# Reading the interface between an antibody Fv and a GntR-family regulator

The target is a GntR-family regulatory protein from Micromonospora, possibly a single domain of it: MTPVPIPHSAQEIADDLTRRIGAGEFPRGARLPTYDALAVEYGSARRTVARAVDALKARGIVVGVPGSGTYVAEA

The starting binder is an antibody Fv: VH: EVQLVQSGAEVKKPGASVKVSCKASGYKFTDGVIHWVRQAPGQGLEWIGGILPENDKTFYRRKFQGRVTMTADTSTSTVYMELSSLRSEDTAVYYCARFDDEDTDEEYWGQGTLVTVSS VL: DVQVTQSPSSLSASVGDRVTITCRSSESLSEGLAFLAFSWYLHKPGKAPQLLIYEASTRASGVPDRFSGSGSGTDFTLTISSLQPEDFATYYCQQELPVKLTFGQGTKVEIK

The predicted pose of the binder on its target:
Amino acid sequence: MTPVPIPHSAQEIADDLTRRIGAGEFPRGARLPTYDALAVEYGSARRTVARAVDALKARGIVVGVPGSGTYVAEA
Amino acid sequence: EVQLVQSGAEVKKPGASVKVSCKASGYKFTDGVIHWVRQAPGQGLEWIGGILPENDKTFYRRKFQGRVTMTADTSTSTVYMELSSLRSEDTAVYYCARFDDEDTDEEYWGQGTLVTVSS
Amino acid sequence: DVQVTQSPSSLSASVGDRVTITCRSSESLSEGLAFLAFSWYLHKPGKAPQLLIYEASTRASGVPDRFSGSGSGTDFTLTISSLQPEDFATYYCQQELPVKLTFGQGTKVEIK
């Protein structure tokens, strides 16, 4: 029996993305990976990633561009 | 607008393979997973698998492992699902689906492709 | 793979009735985050499935108030408070892990 990866919570994903952005992994204006790509990375449902990104949007860290993706805020 | 347009109906004999296409249009990026779901007559919805076109990573339901192959052509925004060693139980309508990142209750489904497996 | 068991498999009801459908997941995957990965769909023959409820209890855009979802852990419920003629359909619950989707067997709701 292979254990299933423990999913990250939305809070944990948001904190980790904030850290990665602050470390320069995603420069200002850069596009974040898609929600499905992040879901695979963090072992979480797509909608949990969406909640995490919503928290980053609320804090002004990222901006959603409909039809295009989610981008690190310029300011 | 995002649209998913699938290839037409197929009639196959047992033991053959079928390859169904799903072309995304209206937004040219191949971001996000394309899922494949089927429904056999009188049966419920059954997830087959999905593909992440950006890196060709595939995810298959165990039942289909070894019989299904999913591929993506990013230049045409088209994904393919090939199911081999067909049996009569594989008769179903096959759907592709894609979910929007920015509006998580927005789902895009193809029109469905009927695959009939009969002698 | 996760299994999701849906109950009942079918039911008959009259317009105005309260209808309750339940699902149980075979595995609890997180400390209360399971409901965030749980959805309900309506499916009518010849049409694509329609999302009704996501995150266990949040109605999708345009879904009438008579549809409500609840539950946590491994047990989830869809309630239709006053059945309408257009609610005649097969209903599926669905649990999502990263990418992978698992549907319940479906509940066919028929009008008497």
């Amino acid at each position: 029996m292979t254990p299933v990866p423990i999913p990250h919570s939305a809070q944990e994903i948001a904190d980790d993305l904030t850290r990665r952005i602050g470390a320069g992994e995603f420069p200002r204006g850069a596009r974040l990976p898609t929600y499905d790509a992040l879901a695979v990375e963090y072992g979480s449902a797509r909608r949990t990633v969406a909640r995490a990104v919503d928290a980053l949007k609320a804090r002004g860290i990222v901006v959603g561009v409909p039809g295009s993706g989610t981008y690190v805020a310029e300011a | 607008e995002v649209q998913l347009v699938q290839s037409g109906a197929e009639v196959k004999k047992p033991g053959a393979s079928v390859k169904v296409s799903c072309k995304a249009s209206g937004y040219k990026f191949t971001d996000g997973v394309i899922h494949w779901v089927r429904q056999a007559p009188g049966q419920g919805l059954e997830w087959i698998g999905g593909i992440l076109p950006e890196n060709d990573k595939t995810f298959y339901r165990r039942k289909f492992q070894g019989r299904v192959t999913m591929t993506a052509d990013t230049s045409t925004s088209t994904v393919y699902m090939e199911l081999s060693s067909l049996r009569s139980e594989d008769t179903a309508v096959y759907y592709c689906a894609r979910f929007d990142d920015e509006d998580t209750d927005e789902e895009y489904w193809g029109q469905g492709t009927l695959v009939t497996v009969s002698s | 793979d996760v299994q999701v068991t849906q109950s009942p498999s079918s039911l008959s009801a009259s317009v105005g009735d309260r209808v309750t459908i339940t699902c149980r997941s075979s595995e609890s995957l997180s400390e209360g985050l399971a409901f965030l990965a749980f959805s309900w769909y309506l499916h009518k023959p010849g049409k694509a499935p329609q999302l009704l409820i996501y995150e266990a209890s949040t109605r999708a855009s345009g879904v009438p108030d008579r549809f409500s979802g609840s539950g946590s852990g491994t047990d989830f419920t869809l309630t239709i408070s006053s059945l309408q003629p257009e609610d005649f359909a097969t209903y599926y619950c669905q649990q999502e892990l990263p990418v992978k989707l698992t549907f319940g067997q479906g509940t066919k709701v028929e009008i008497k």

Numbering is sequential along each chain; binder residues are marked VH or VL, and unmarked residues are the target's. All structures and binding outcomes here are computational estimates, and none has been measured.

In the starting design, CDR-H3 lies against target Y35, R46 and R47, while the other VH loops reach R31, T34, D36 and V40. The light chain covers G43 through R47, along with S9 and R51. Acidic binder side chains pair with target R31, R47, R51 and K57. Each mutant is compared with its parent, the best design so far.

## VH T58P/T104P and VL A34P

The backbone of VH T104 hydrogen-bonds to R47, while VH T58 and VL A34 make no steady contact. Are prolines at all three likely to strengthen binding?

No, they are predicted to be neutral. VH P104 only grazes R47, but VH E102 gains contacts with Y35, G64 and V65, which may offset the lost bond.

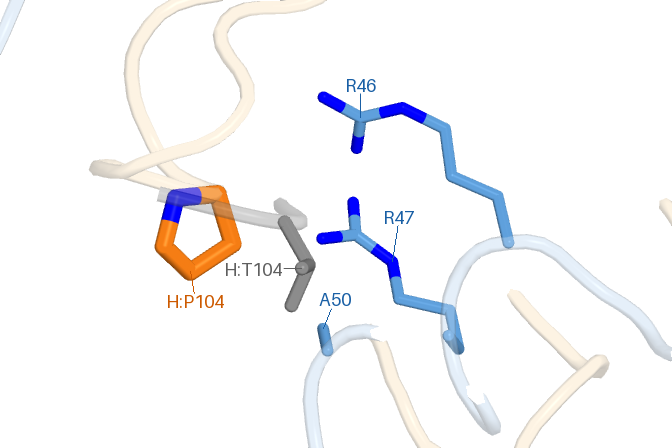
VH T104P near R46, R47 and A50, with the old side chain gray, the new one orange and target residues blue. Dashes in these pictures mark polar contacts in a single prediction; the description keeps to bonds found in a majority of the models.

## VH E54Y

VH E54, in CDR-H2, brushes T34 and A37. Is binding preserved with tyrosine there?

Yes, predicted binding is essentially preserved. The tyrosine finds no steady partner. Elsewhere, VH D31 gains a backbone hydrogen bond to T34 and VL L36 leaves R51, changes that may cancel.

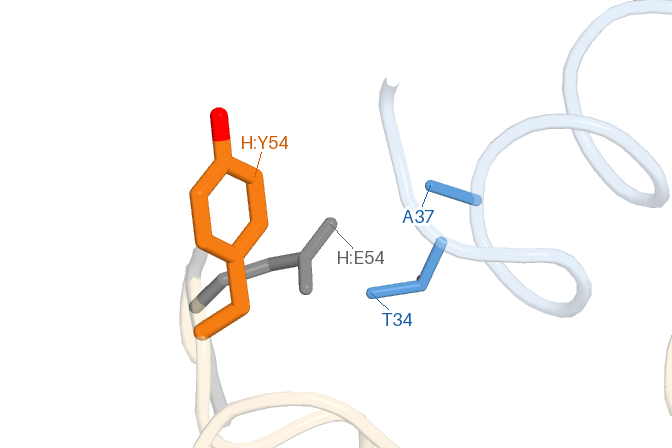
VH E54Y beside target T34 and A37.

## VH F99L

VH F99, in CDR-H3, rests against R46. What is the binding outcome of replacing it with leucine?

A predicted reduction. The mutant cannot be placed reliably on the target. An aromatic face suits arginine's flat, charged end, and leucine probably cannot supply that interaction.

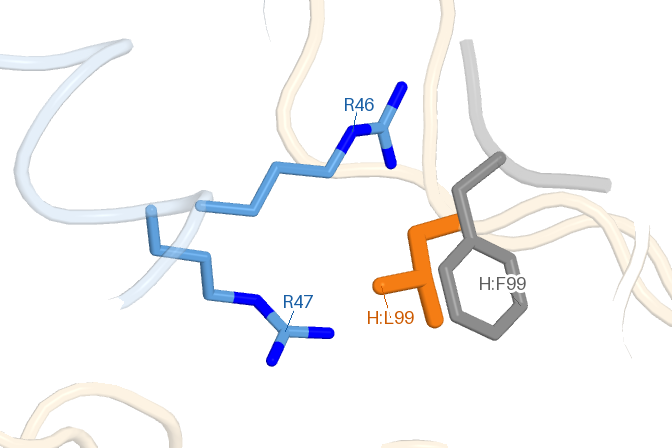
VH F99L beside target R46 and R47.

## VH K57I/D101M and VL L33Y

VH K57 grazes V40, and VL L33 lies against S9. VH D101 touches Y35 and hydrogen-bonds to its backbone, close to the like-charged D36. Are these edits likely to strengthen binding?

No, they are expected to weaken it. No dependable pose emerges. Losing the aspartate's hydrogen bond may outweigh any relief from repulsion, but no edit is isolated.

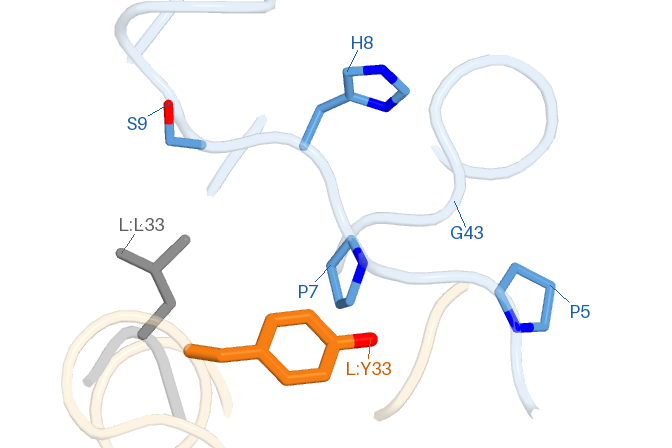
VL L33Y, overlaid on the parent's pose, near target P7, H8 and S9.

## VH Y27H/G32E/D101Y

VH Y27 has no steady contact, VH G32 skims T34 and D36, and VH D101 holds Y35. Is binding preserved in this mutant?

No, predicted binding is reduced, and the pose is uncertain. The bond to Y35 may be lost, or the new glutamate may be repelled by D36.

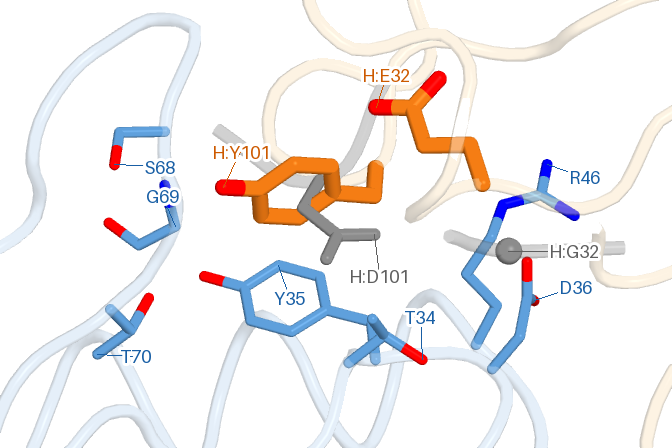
VH D101Y and G32E around target T34, Y35, D36 and R46.

## VH E54L

VH E54 sits just within reach of T34 and A37. What is the outcome of putting leucine there?

No meaningful shift is predicted. Leucine brushes A37, and VH D31 gains a backbone hydrogen bond to T34. With glutamate, tyrosine and leucine faring alike, this position seems undemanding in this parent.

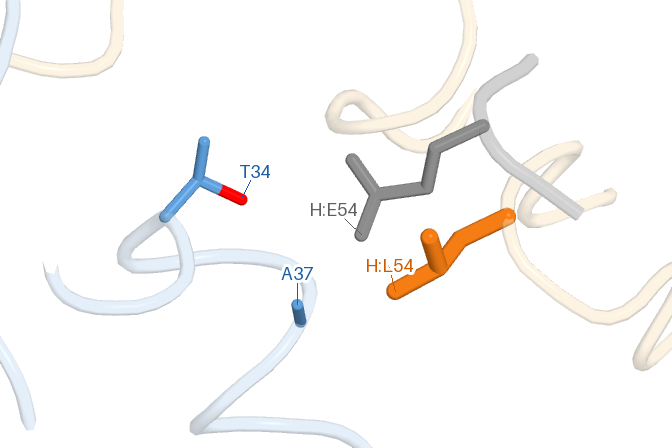
VH E54L beside target T34 and A37.

## VH D101Y/E102T/E107D

In CDR-H3, VH D101 holds Y35, VH E102 pairs with K57 and hydrogen-bonds to T70, and VH E107 pairs with R47. Is changing all three likely to strengthen binding?

No, the prediction is weaker binding, with no trustworthy pose. Removing two acids and shortening another plausibly spoils the match to this basic surface, though their shares cannot be separated.

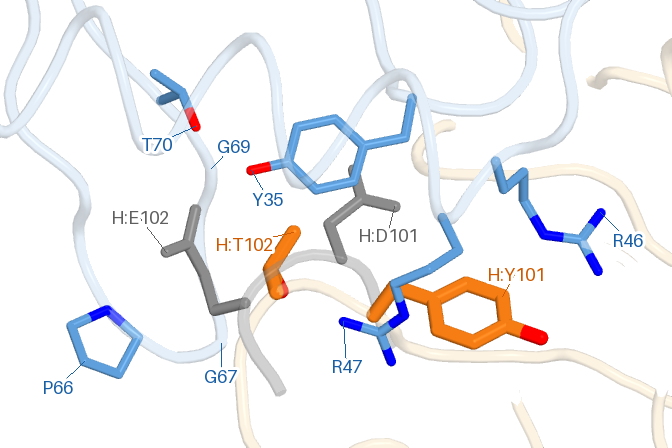
VH D101Y and E102T near target Y35, R46, R47 and T70.

## VL Y54Q

The framework residue VL Y54 leans on R47. Is binding preserved with glutamine?

Yes, it is essentially preserved in the model. Glutamine stays against R47 and adds a hydrogen bond. However, the pose shifts, taking VL L33 off S9 and VL L36 off R51, which may cancel the benefit.

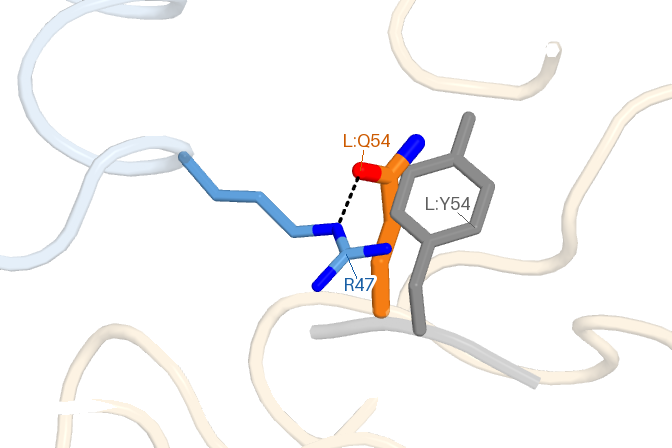
VL Y54Q beside target R47.

## VH F59Y/E102D and VL Y54R

VH F59 touches V40, VH E102 engages K57 and T70, and VL Y54 meets R47. What do these edits do to binding?

The prediction hardly moves. VH Y59 only skims V40, VH D102 loses both partners, and VL R54 keeps R47 but approaches the like-charged R51. VL P98 gains V40 while VL L36 loses R51. The contacts do not explain why this costs so little.

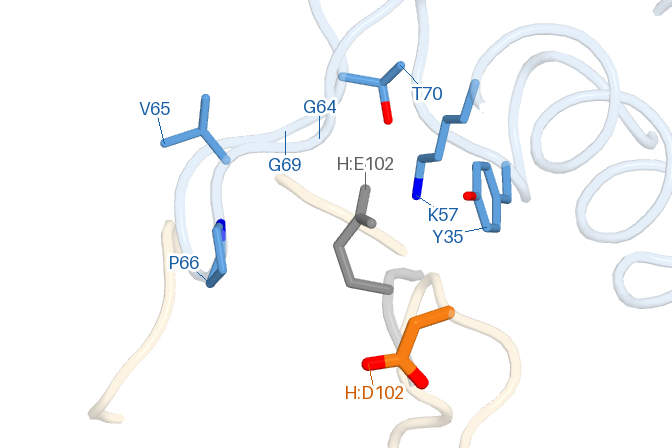
VH E102D near target Y35, K57 and T70.

## VH D100Y

VH D100 hydrogen-bonds to R46 through its backbone. Is tyrosine likely to strengthen binding?

No, it is predicted to weaken it, and the mutant has no reliable placement. Tyrosine could in principle make the same backbone bond, so the cause may be its bulk or the loss of negative charge near R46 and R47.

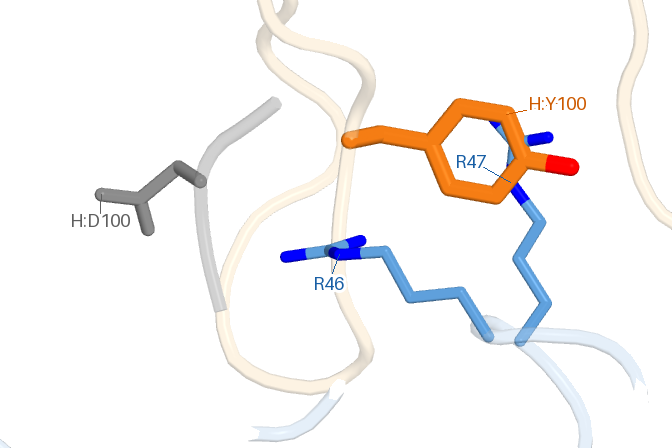
VH D100Y, overlaid on the parent's pose, beside target R46 and R47.

## VL P98A

VL P98, in CDR-L3, sits against the target loop at G43 and S44. Is binding preserved with alanine?

It is preserved and greatly improved, by prediction, and this mutant becomes the parent. Alanine keeps G43 and forms a backbone-to-backbone hydrogen bond with S44. Unlike proline, it has an amide hydrogen to donate, which probably allows the pairing. VL L97, VL E96 and VH T104 also settle against S44, R46 and R47 respectively, although VH E102 loses its bond to T70.

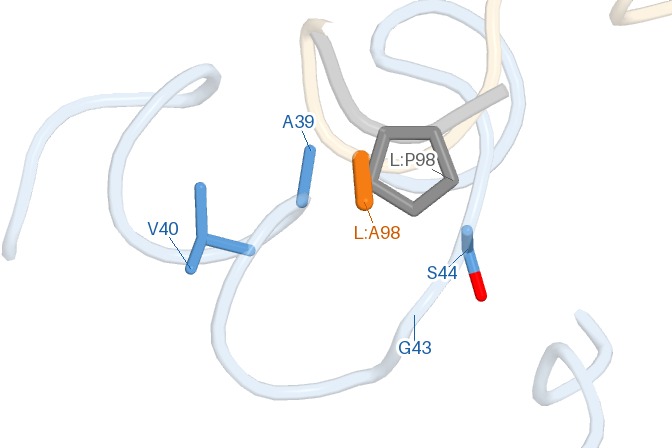
VL P98A near target V40, G43 and S44.

## VH F99L with VL A98 in place

VH F99 still lies against R46. What is the outcome of leucine in this parent?

A large predicted reduction, again without a dependable pose. Leucine fares worse in both backgrounds, which supports a role for the aromatic ring.

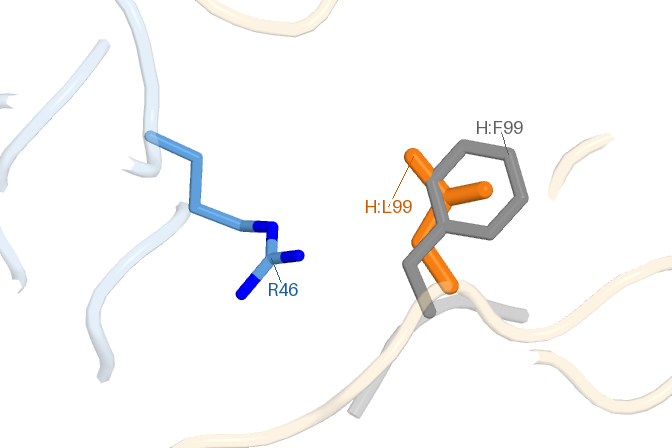
VH F99L beside target R46.

## VL F35K

VL F35, in CDR-L1, rests on R51. Is lysine likely to strengthen binding?

Yes, stronger binding is predicted, and the edit is carried forward. Lysine makes no steady contact with the target, so the contacts leave the gain unexplained.

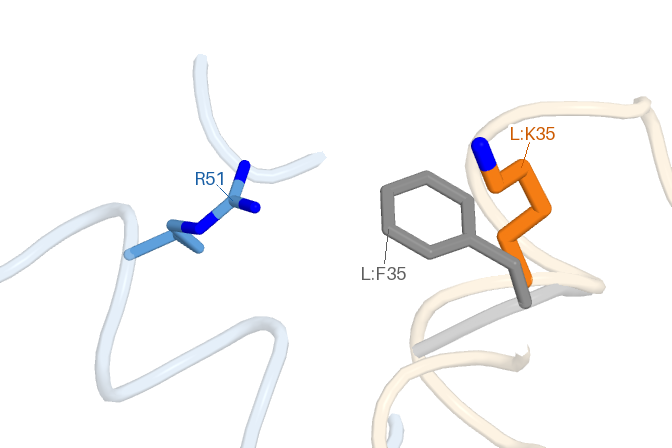
VL F35K beside target R51.

## VH N55L and VL L33E/K100R

VL L33 touches P7 and S9, while VH N55 and VL K100 have no steady partners. Is binding preserved in this mutant?

Predicted binding is preserved and improved, so all three edits join the parent. VL E33 keeps S9 and trades P7 for a hydrogen bond to T48. VH L55 meets A37, VH L52 settles on D36 and A37, and VH E54 bonds to the T34 backbone. VL R100 stays unengaged. Either the new polar bond or a snugger CDR-H2 could account for the gain.

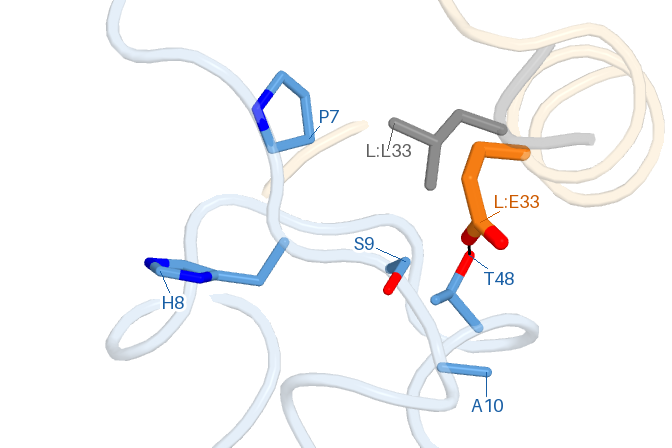
VL L33E near target P7, S9 and T48.

## VH G32H and VL A37M/A98L

VH G32 skims T34 and D36, VL A37 grazes A45, and VL A98 holds G43 and S44. What is the outcome of enlarging all three?

A large reduction in predicted binding. VH H32 presses on T34, VL M37 meets A45, and VL L98 keeps alanine's contacts. Although VH D31 and VH K57 gain contacts, VH E54 lets go of T34 and VH F99 loses a backbone hydrogen bond to R46. Added bulk may displace these neighbors, but no single edit can be blamed.

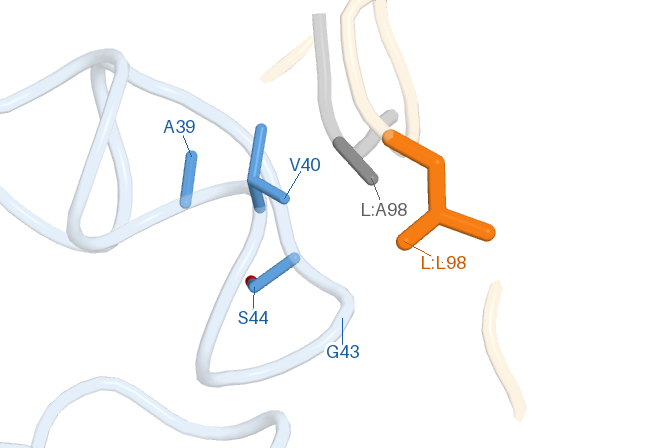
VL A98L near target V40, G43 and S44.

## VL E96Q

VL E96, in CDR-L3, lies against A45 and R46 and hydrogen-bonds to the R46 backbone. Is glutamine likely to strengthen binding?

No, it is expected to weaken it. Glutamine still touches R46 but loses the bond and A45. VL L36 leaves R47 and VL L97 leaves A45, though VH E107 gains a salt bridge to R47. The charged carboxylate is probably the better acceptor for this backbone.

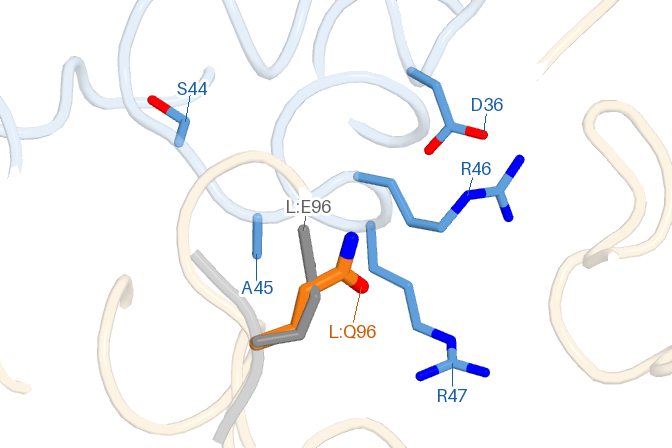
VL E96Q near target A45, R46 and R47.

## VL E27Y

VL E27, in CDR-L1, has no steady target contact. Is binding preserved with tyrosine?

Yes, computed binding is essentially unchanged, and the parent stays. Tyrosine reaches P7, a contact perhaps too peripheral to matter.

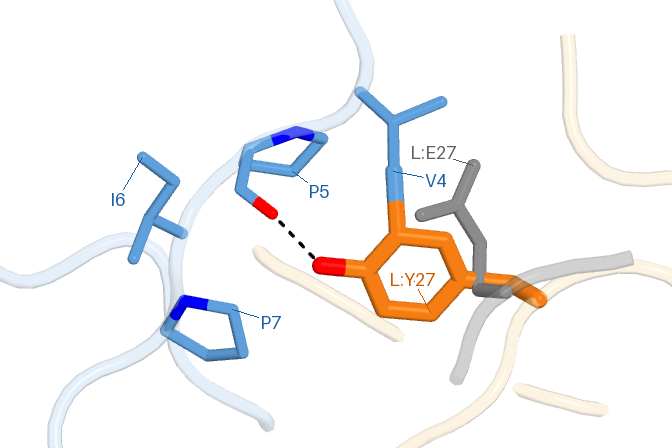
VL E27Y near target P5, I6 and P7.

## What this target wants from a binder

The best design carries VH N55L and VL L33E/F35K/P98A/K100R. Its interface is modelled with confidence, and its predicted binding is far better than the starting design's.

Its sequence is: VH: EVQLVQSGAEVKKPGASVKVSCKASGYKFTDGVIHWVRQAPGQGLEWIGGILPELDKTFYRRKFQGRVTMTADTSTSTVYMELSSLRSEDTAVYYCARFDDEDTDEEYWGQGTLVTVSS VL: DVQVTQSPSSLSASVGDRVTITCRSSESLSEGEAKLAFSWYLHKPGKAPQLLIYEASTRASGVPDRFSGSGSGTDFTLTISSLQPEDFATYYCQQELAVRLTFGQGTKVEIK

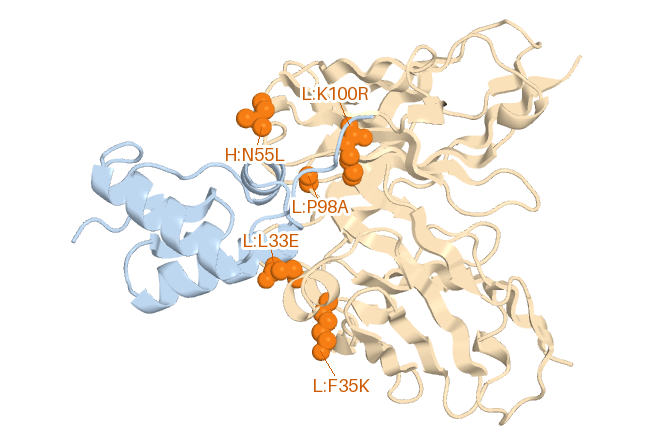
The final complex, with the target pale blue, the binder pale orange and side chains that differ from the start as orange spheres.

The predictions favor a close fit along target G43 to R47, with hydrogen bonds to its backbone. That means alanine over proline at VL 98, glutamate over glutamine at VL 96, and aromatic VH F99 and acidic VH D100 beside R46. They also favor lysine over phenylalanine at VL 35 and, as a set, leucine at VH 55 against A37, glutamate at VL 33 toward T48 and arginine at VL 100.

VH 54, VL 27 and VL 54 tolerate the substitutions tried. The predictions disfavor enlarging VH G32, VL A37 and VL A98 together. Replacing VH D101, which holds Y35, also looks risky: every mutant that does so fares worse, though always alongside other edits.